# Shaping an antibody against an Erysipelothrix monooxygenase

The starting design is an antibody Fv that sits on a helix and the following loop of antibiotic biosynthesis monooxygenase from Erysipelothrix.

Target: MLHKYKEIKRFEVTKDYSQIHMTNFMENSIVKGLPGFESIEMGLNSSNPDYDLVVISFTWESKEAFMNFKKSDAHLQSHKKRTPNPKILKYSATHFEVTDEWSQ

Starting design: VH: QVQLVESGGGVVRPGRSLRLSCAASGFTVSSFWMNWVRQAPGKGLEWVAYIKRGGNEQYYRDSVKGRFTISRDDSKNTLYLQMNSLRTEDTAVYYCARDPVSYDSDSKKDIDTDVWGLGTTVTVSS VL: DIVMTQSPLSLSVTPGEPASISCRSSQSLLEDEDITFLDWYLQKPGHSPQLLIYLASKRASGVPDRFSGSGSGTEYTLKISRVEAEDVGVYYCMQDSYSPTTFGQGTKLEIK

Predicted structure:
Amino acid sequence: MLHKYKEIKRFEVTKDYSQIHMTNFMENSIVKGLPGFESIEMGLNSSNPDYDLVVISFTWESKEAFMNFKKSDAHLQSHKKRTPNPKILKYSATHFEVTDEWSQ
Amino acid sequence: QVQLVESGGGVVRPGRSLRLSCAASGFTVSSFWMNWVRQAPGKGLEWVAYIKRGGNEQYYRDSVKGRFTISRDDSKNTLYLQMNSLRTEDTAVYYCARDPVSYDSDSKKDIDTDVWGLGTTVTVSS
Amino acid sequence: DIVMTQSPLSLSVTPGEPASISCRSSQSLLEDEDITFLDWYLQKPGHSPQLLIYLASKRASGVPDRFSGSGSGTEYTLKISRVEAEDVGVYYCMQDSYSPTTFGQGTKLEIK
């Protein structure tokens, strides 16, 4: 049985940047239509006075689908020659296999 | 056979212009990040400019920004560097270089390596 | 810009003996998946540079297995297990994780 696989990206951004970041990320994402890609969701928490938290969640059909994307030439080439963005204060990512779920 | 051949170097006075050409054979230049890298006499390598594969986005080192223009002519499969307002500090051998297409450490895919020309010499002296 | 600092700047080695060159970046080159665009080049006398190592640790096609790369974050090392006469030249590390692309100063390797 294949379990779904998720990646969560967390961005702490300056207060003037959250909407721009979310719009740019969605427009520039290369995952749409890739084999085994299921969905992307974005969330915003503005409660901290010093920054906004933008959370981006990716869902893949399997760990294999996720790993095939991460190893691909397209993904590797999109990650080199980055320009530092001072509006992004912190960044982290995590990924995990979905082992249980419940919904109504 | 994959090859890059630079031309257009020479000896010029400060303030003058030169246009470097880089003719490619064996591959399509628009499919790769393409670079100009220079090396002053007795010095190390210094990146000058690159142009993004599949598009026209151009990037420059600060010391040449506004003076140099990288461009690509797809019909001639040729990369260019237009160098205006040349300074003595621009004296170097200029290399044209192709970035690799595939960097896939886990798939055991054949990796295209970078490709460099032999260089063309630019001397700016008063 | 990210500054790449190589050490030593020159190295004189007896054939058959090992050599080691280090490269330090002014800030971490890591990605969230340990992807580091850190390359090593050799420029032999009178020649254009050629790629030896990419992604910090992977040998380019045709490069002998006596060359190896390691490191992460801000510290990277190129090792030659047994130096041969054909290894003479200047070695450069280069980072391509952040724009602009930057090179180390070079390490000249000579045979003694």

Binder residues are marked HC (heavy chain) or LC (light chain), with sequential numbering along each chain; unmarked residues are the target's. HC W33, HC Y50 and LC F37 lie against the lysine pair K80 and K81, while HC D99 and LC D96 supply opposite charges. LC CDR3 hydrogen-bonds to the backbone of K81 and R82, and LC CDR1 reaches H79 and R82.

Every structure and binding outcome here is predicted by computation, not measured. Each mutant is compared with the parent sequence, the best design so far, and its replacements are kept only if it improves on that parent.

## LC L29R/Y98R

Problem: LC L29 grazes R82, while LC Y98 hydrogen-bonds to R82 and rests against it and P84. Is this mutant's predicted binding stronger or weaker?

Solution: Neither; about equal, so the parent sequence stays. LC R29 has no lasting contact, and LC R98 only brushes K81, R82 and P84. The tyrosine's contacts appear dispensable here.

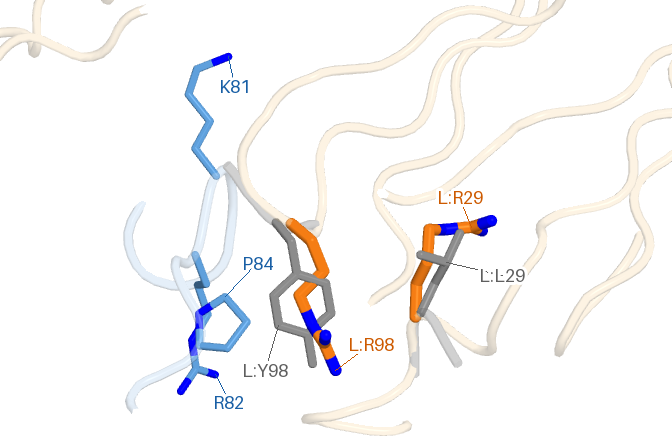
LC L29R/Y98R beside K81, R82 and P84, with old side chains gray, new ones orange and target residues blue. Each close-up shows one of several predicted models, with close polar atoms joined by dashes; the discussion ignores those that don't recur across predictions.

## HC N35G / LC D96Q

Problem: HC N35 skims K81, which LC D96 holds through packing, a salt bridge and a backbone hydrogen bond. What binding prediction would you anticipate for these replacements?

Solution: A decline. HC G35 makes no stable contact, and LC S99 stops packing against K81. LC Q96 meets K80 and hydrogen-bonds to K81, but lacks the charge for a salt bridge, a plausible cost.

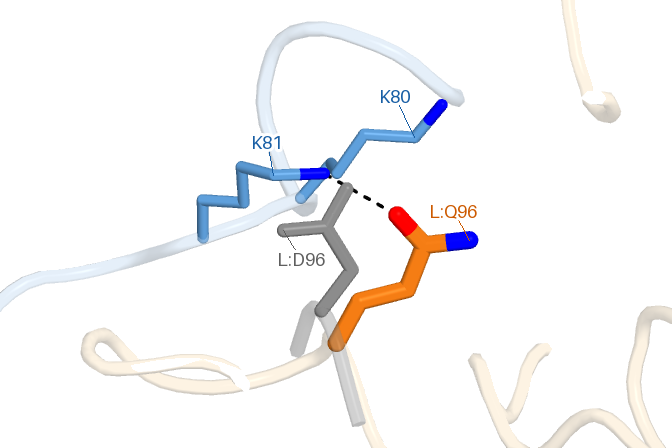
LC D96Q with K80 and K81.

## LC E31H

Problem: LC E31 lies against H79 and R82, hydrogen-bonding to the first and salt-bridging the second. In what direction, if any, would histidine move modelled binding?

Solution: Downward. The mutant cannot be placed reliably, so its contacts are unknown. Losing an acid beside R82 may be responsible.

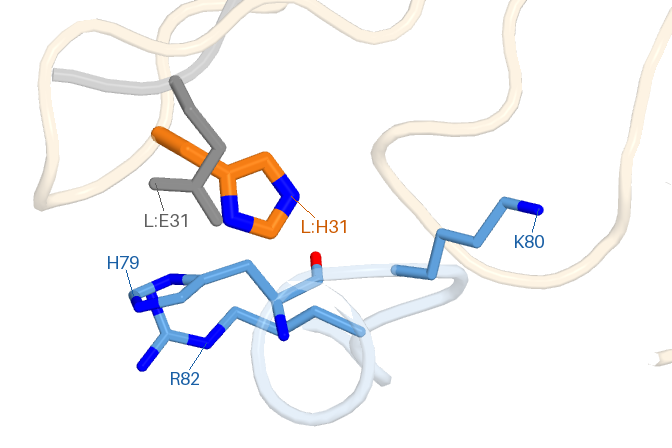
LC E31H with H79, K80 and R82.

## HC W33L / LC D32Q

Problem: HC W33 presses against K80 and K81, while LC D32 sits near the similarly charged E7. Should we expect stronger or weaker binding from this mutant?

Solution: Weaker, in the prediction, and no dependable arrangement emerges. Losing tryptophan's broad face may outweigh any relief of repulsion, though neither replacement is tested alone.

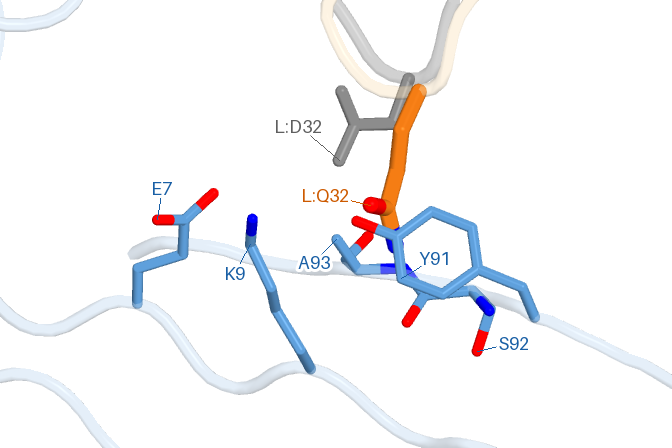
LC D32Q, overlaid on the parent's pose, near E7, K9 and Y91.

## LC D96G

Problem: LC D96 engages K81 through both side chain and backbone. If you tried glycine, what would you expect for binding?

Solution: A predicted decline. The backbone hydrogen bond survives, but the salt bridge and packing vanish. This suggests that the aspartate side chain matters, although glycine may also loosen the loop.

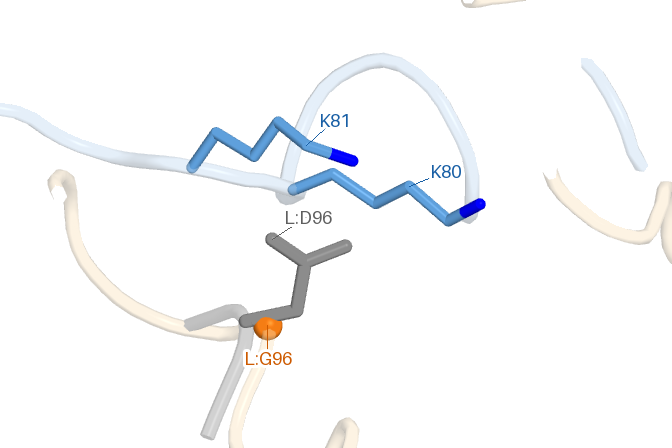
LC D96G with K80 and K81.

## LC E33D/S99L

Problem: LC E33 lies near the acidic E7. LC S99 touches K81 and shares a backbone hydrogen bond with R82. Which way, if any, does computed binding move?

Solution: Upward, and this mutant becomes the parent sequence. LC D33 remains near E7 but salt-bridges K9 and K70 and hydrogen-bonds with H75, H79 and Y91. LC E31 trades R82 for N85 and I88, while LC L99 keeps the serine's contacts. The shorter acid seems to fit this lysine-rich patch, though leucine may contribute too.

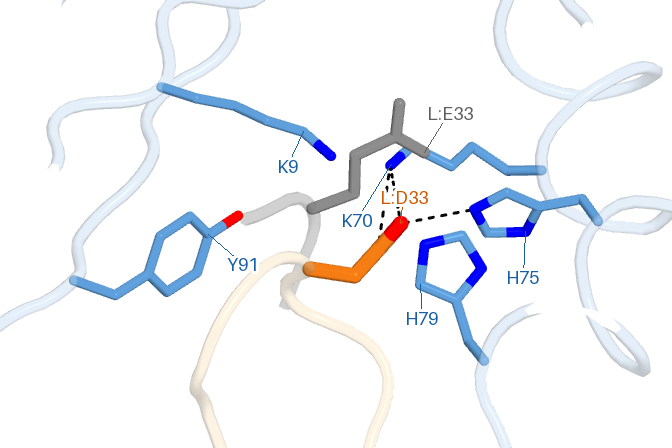
LC E33D, with the earlier binder overlaid on the mutant's pose, among K9, K70, H75, H79 and Y91.

## HC D99W / LC L55M

Problem: HC D99 in CDR3 salt-bridges K80 and K81, while LC L55 in CDR2 has no regular partner. Pick the word for this mutant's predicted binding: stronger or weaker?

Solution: Weaker. HC W99 merely grazes K81, as LC M55 does L76, and HC W33 loses K80. LC D96 gains a salt bridge to K80, apparently too little to make up for the missing acid.

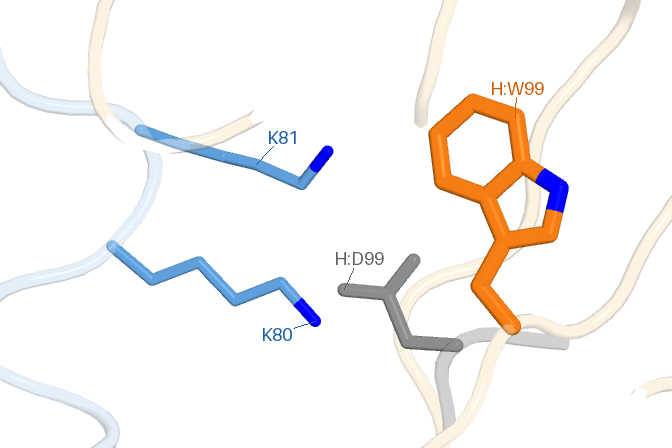
HC D99W with K80 and K81.

## HC N35W / LC I35K

Problem: HC N35 lightly touches K81, and LC I35 leans on H75. What outcome for binding would you anticipate from these replacements?

Solution: A large predicted decline, with no trustworthy placement. Tryptophan may crowd the space around K81, and lysine brings positive charge toward an already basic surface.

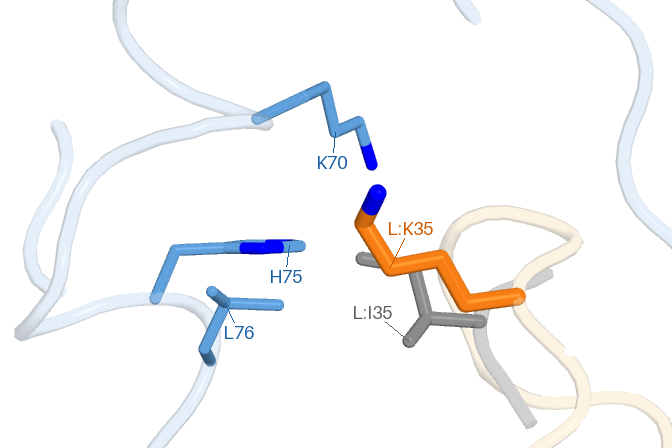
LC I35K with K70, H75 and L76.

## LC D96N/L99P

Problem: LC D96 salt-bridges K81, while LC L99 rests on K81 and bonds to the backbone of R82. Where, if anywhere, would these replacements move modelled binding?

Solution: Sharply downward, leaving the bound arrangement uncertain. Asparagine removes the charge, while proline restricts the backbone and lacks an amide hydrogen to donate. Either could disturb the pairing of the loops.

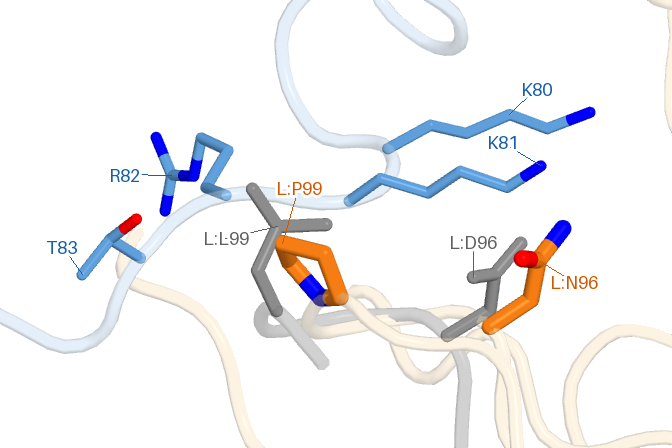
LC D96N/L99P with K80, K81, R82 and T83.

## LC S97G/T101S

Problem: LC S97 makes backbone hydrogen bonds with K81 and R82, and LC T101 just reaches K81. Does computed binding come out stronger or weaker?

Solution: Weaker. Both positions keep their contacts, which therefore do not explain the result. Elsewhere, LC E31 leaves N85 and I88 for R82. Added loop flexibility is one possible cause.

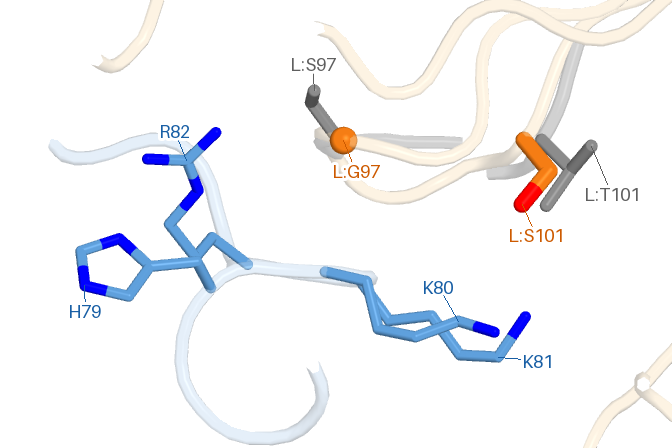
LC S97G/T101S with H79, K80, K81 and R82.

## HC T113F / LC Y98F

Problem: HC T113 in CDR3 has no persistent contact, and LC Y98 lies against R82 and P84. With phenylalanine at both, what binding prediction would you anticipate?

Solution: An improvement, so both enter the parent sequence. LC F98 preserves the packing, and HC F113 brushes K81. HC N35 now hydrogen-bonds to K81, HC I111 meets L76, and HC R53 takes over from HC W33 in bonding to Q77. LC D33 loses its bond to H79, and LC D34 its bridge to K70. The benefit may be indirect and cannot be assigned to either replacement.

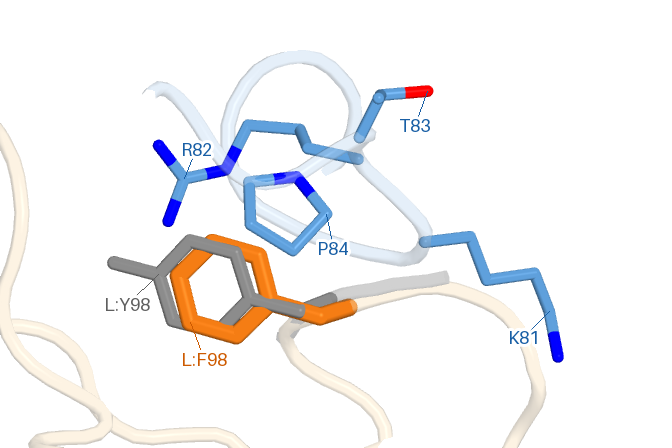
LC Y98F with K81, R82, T83 and P84.

## LC E31W/D32W

Problem: LC E31 contacts N85 and I88. LC D32 now salt-bridges R82, touches F11 and hydrogen-bonds with K9 and H79. In what direction, if any, would tryptophans move predicted binding?

Solution: Steeply downward. Both rings find packing, including against R82 and Y91, but the salt bridge disappears and HC I111 leaves L76. Bulk seems a poor substitute for complementary charge here.

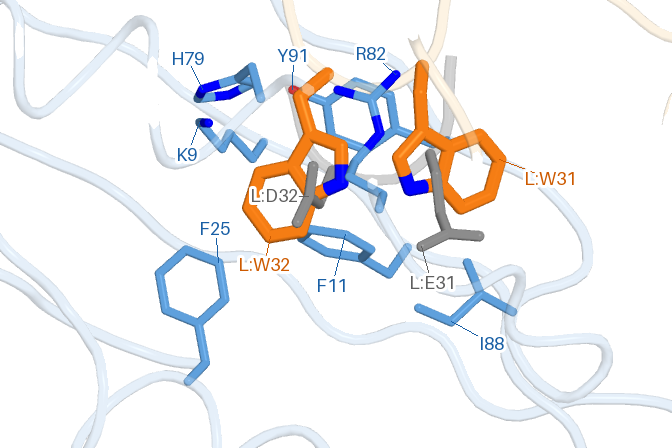
LC E31W/D32W among K9, F11, H79, R82, I88 and Y91.

## HC Y50T / LC D34F

Problem: HC Y50 in CDR2 flanks K81, and LC D34 sits near the like charge of E7. Is this mutant's modelled binding stronger or weaker?

Solution: Weaker. HC T50 touches and hydrogen-bonds to K81, and LC F34 reaches F66, K70 and H95. However, K81 loses its bonds to HC N35 and HC D99, which may outweigh those gains.

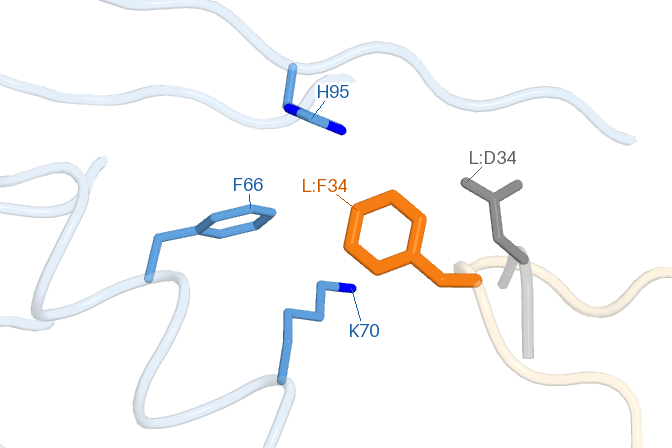
LC D34F, with the earlier binder overlaid on the mutant's pose, near F66, K70 and H95.

## HC N35Q

Problem: HC N35 in CDR1 hydrogen-bonds to K81. If you tried the longer glutamine, what would you expect for binding?

Solution: A predicted decline. HC Q35 holds no consistent contact, and HC W33 stops packing against Q77 and K80, though it hydrogen-bonds to Q77. Together with the glycine and tryptophan mutants, this suggests a site sized for asparagine.

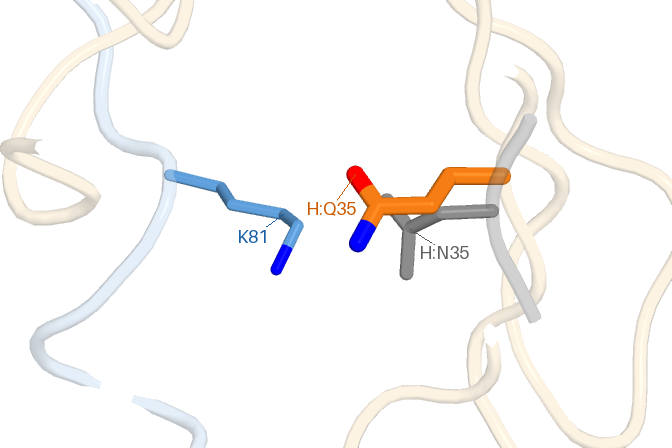
HC N35Q with K81.

## HC P100V

Problem: HC P100 in CDR3 only skims K80. Which way, if any, would valine shift computed binding?

Solution: Upward, making this the parent sequence. HC V100 still only skims K80, but HC V101 gains a backbone hydrogen bond to Q77 and packing against K80, and HC Y103 reaches S72. Some other contacts with Q77 and H79 lapse. Removing proline's constraint probably lets the loop settle along the helix.

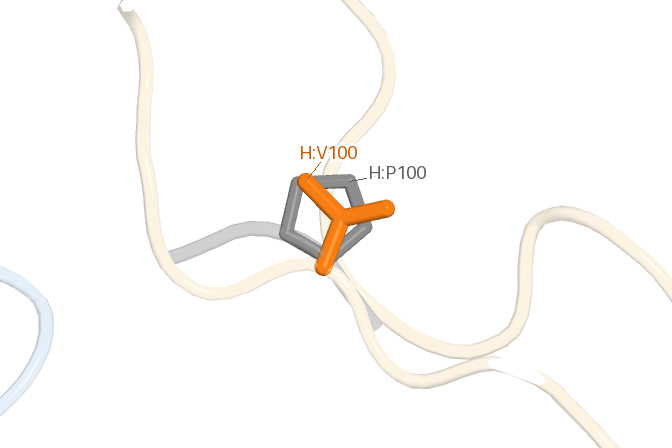
HC P100V, with no target residue near enough to draw.

## HC Y103F / LC D33T

Problem: HC Y103 lies against K71, S72 and L76, with a backbone hydrogen bond to D73. LC D33 bridges K9 and K70 and contacts H75 and H79. Is predicted binding stronger or weaker after these replacements?

Solution: Much weaker. HC F103 loses only S72, whereas LC T33 is left grazing Y91, and LC D32 loses K9 and F11. The missing aspartate is the likelier cause, though it is not tested separately.

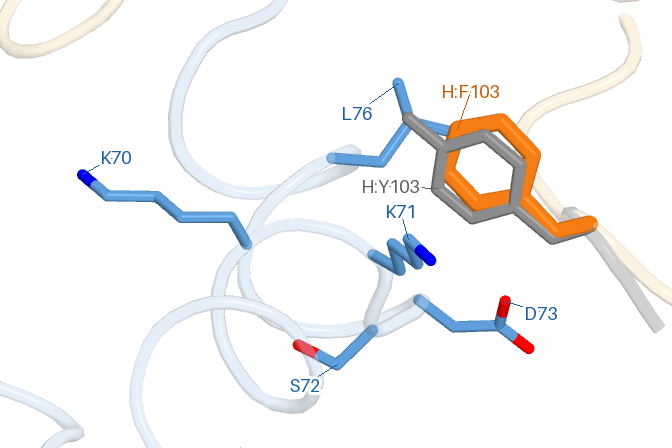
HC Y103F with K70, K71, S72, D73 and L76.

## What this target wants

The best design carries HC P100V/T113F and LC E33D/Y98F/S99L. Its predicted binding is far better than the starting design's, and its interface is confidently modelled.

Final design: VH: QVQLVESGGGVVRPGRSLRLSCAASGFTVSSFWMNWVRQAPGKGLEWVAYIKRGGNEQYYRDSVKGRFTISRDDSKNTLYLQMNSLRTEDTAVYYCARDVVSYDSDSKKDIDFDVWGLGTTVTVSS VL: DIVMTQSPLSLSVTPGEPASISCRSSQSLLEDDDITFLDWYLQKPGHSPQLLIYLASKRASGVPDRFSGSGSGTEYTLKISRVEAEDVGVYYCMQDSFLPTTFGQGTKLEIK

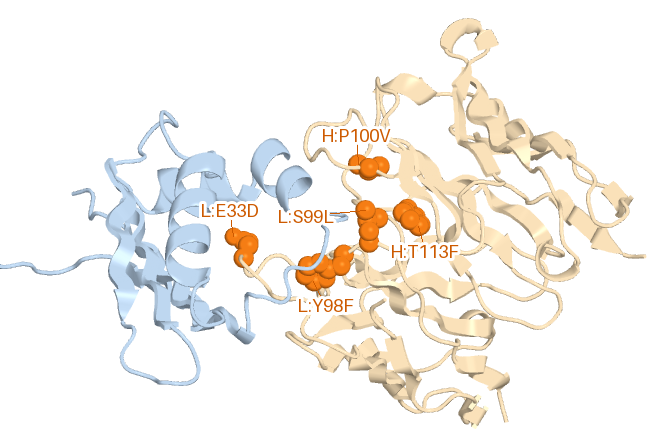
The final complex, with the target pale blue, the binder pale orange and side chains that differ from the start as orange spheres.

The predictions favor acids facing the target's basic residues: HC D99, HC D112 and LC D96 around the K80 and K81 pair, LC E31 and LC D32 at R82, and a short aspartate at LC 33 between K9 and K70. They also favor keeping the aromatic HC W33, HC Y50 and LC F37 around the lysine pair, with asparagine at HC 35 bonding to K81.

Loop shape appears to matter as well. In the favored model, LC 96, 97 and 99 pair with the target's backbone, while valine at HC 100 seems to help CDR3 lie along the helix, where LC I35 adds nonpolar packing.

The predictions discourage neutralizing the salt-bridging acids or resizing HC N35. On the less certain evidence of paired replacements, they also discourage lysine or bulky rings at the contacting positions tried in LC CDR1, and new glycines or prolines in LC CDR3.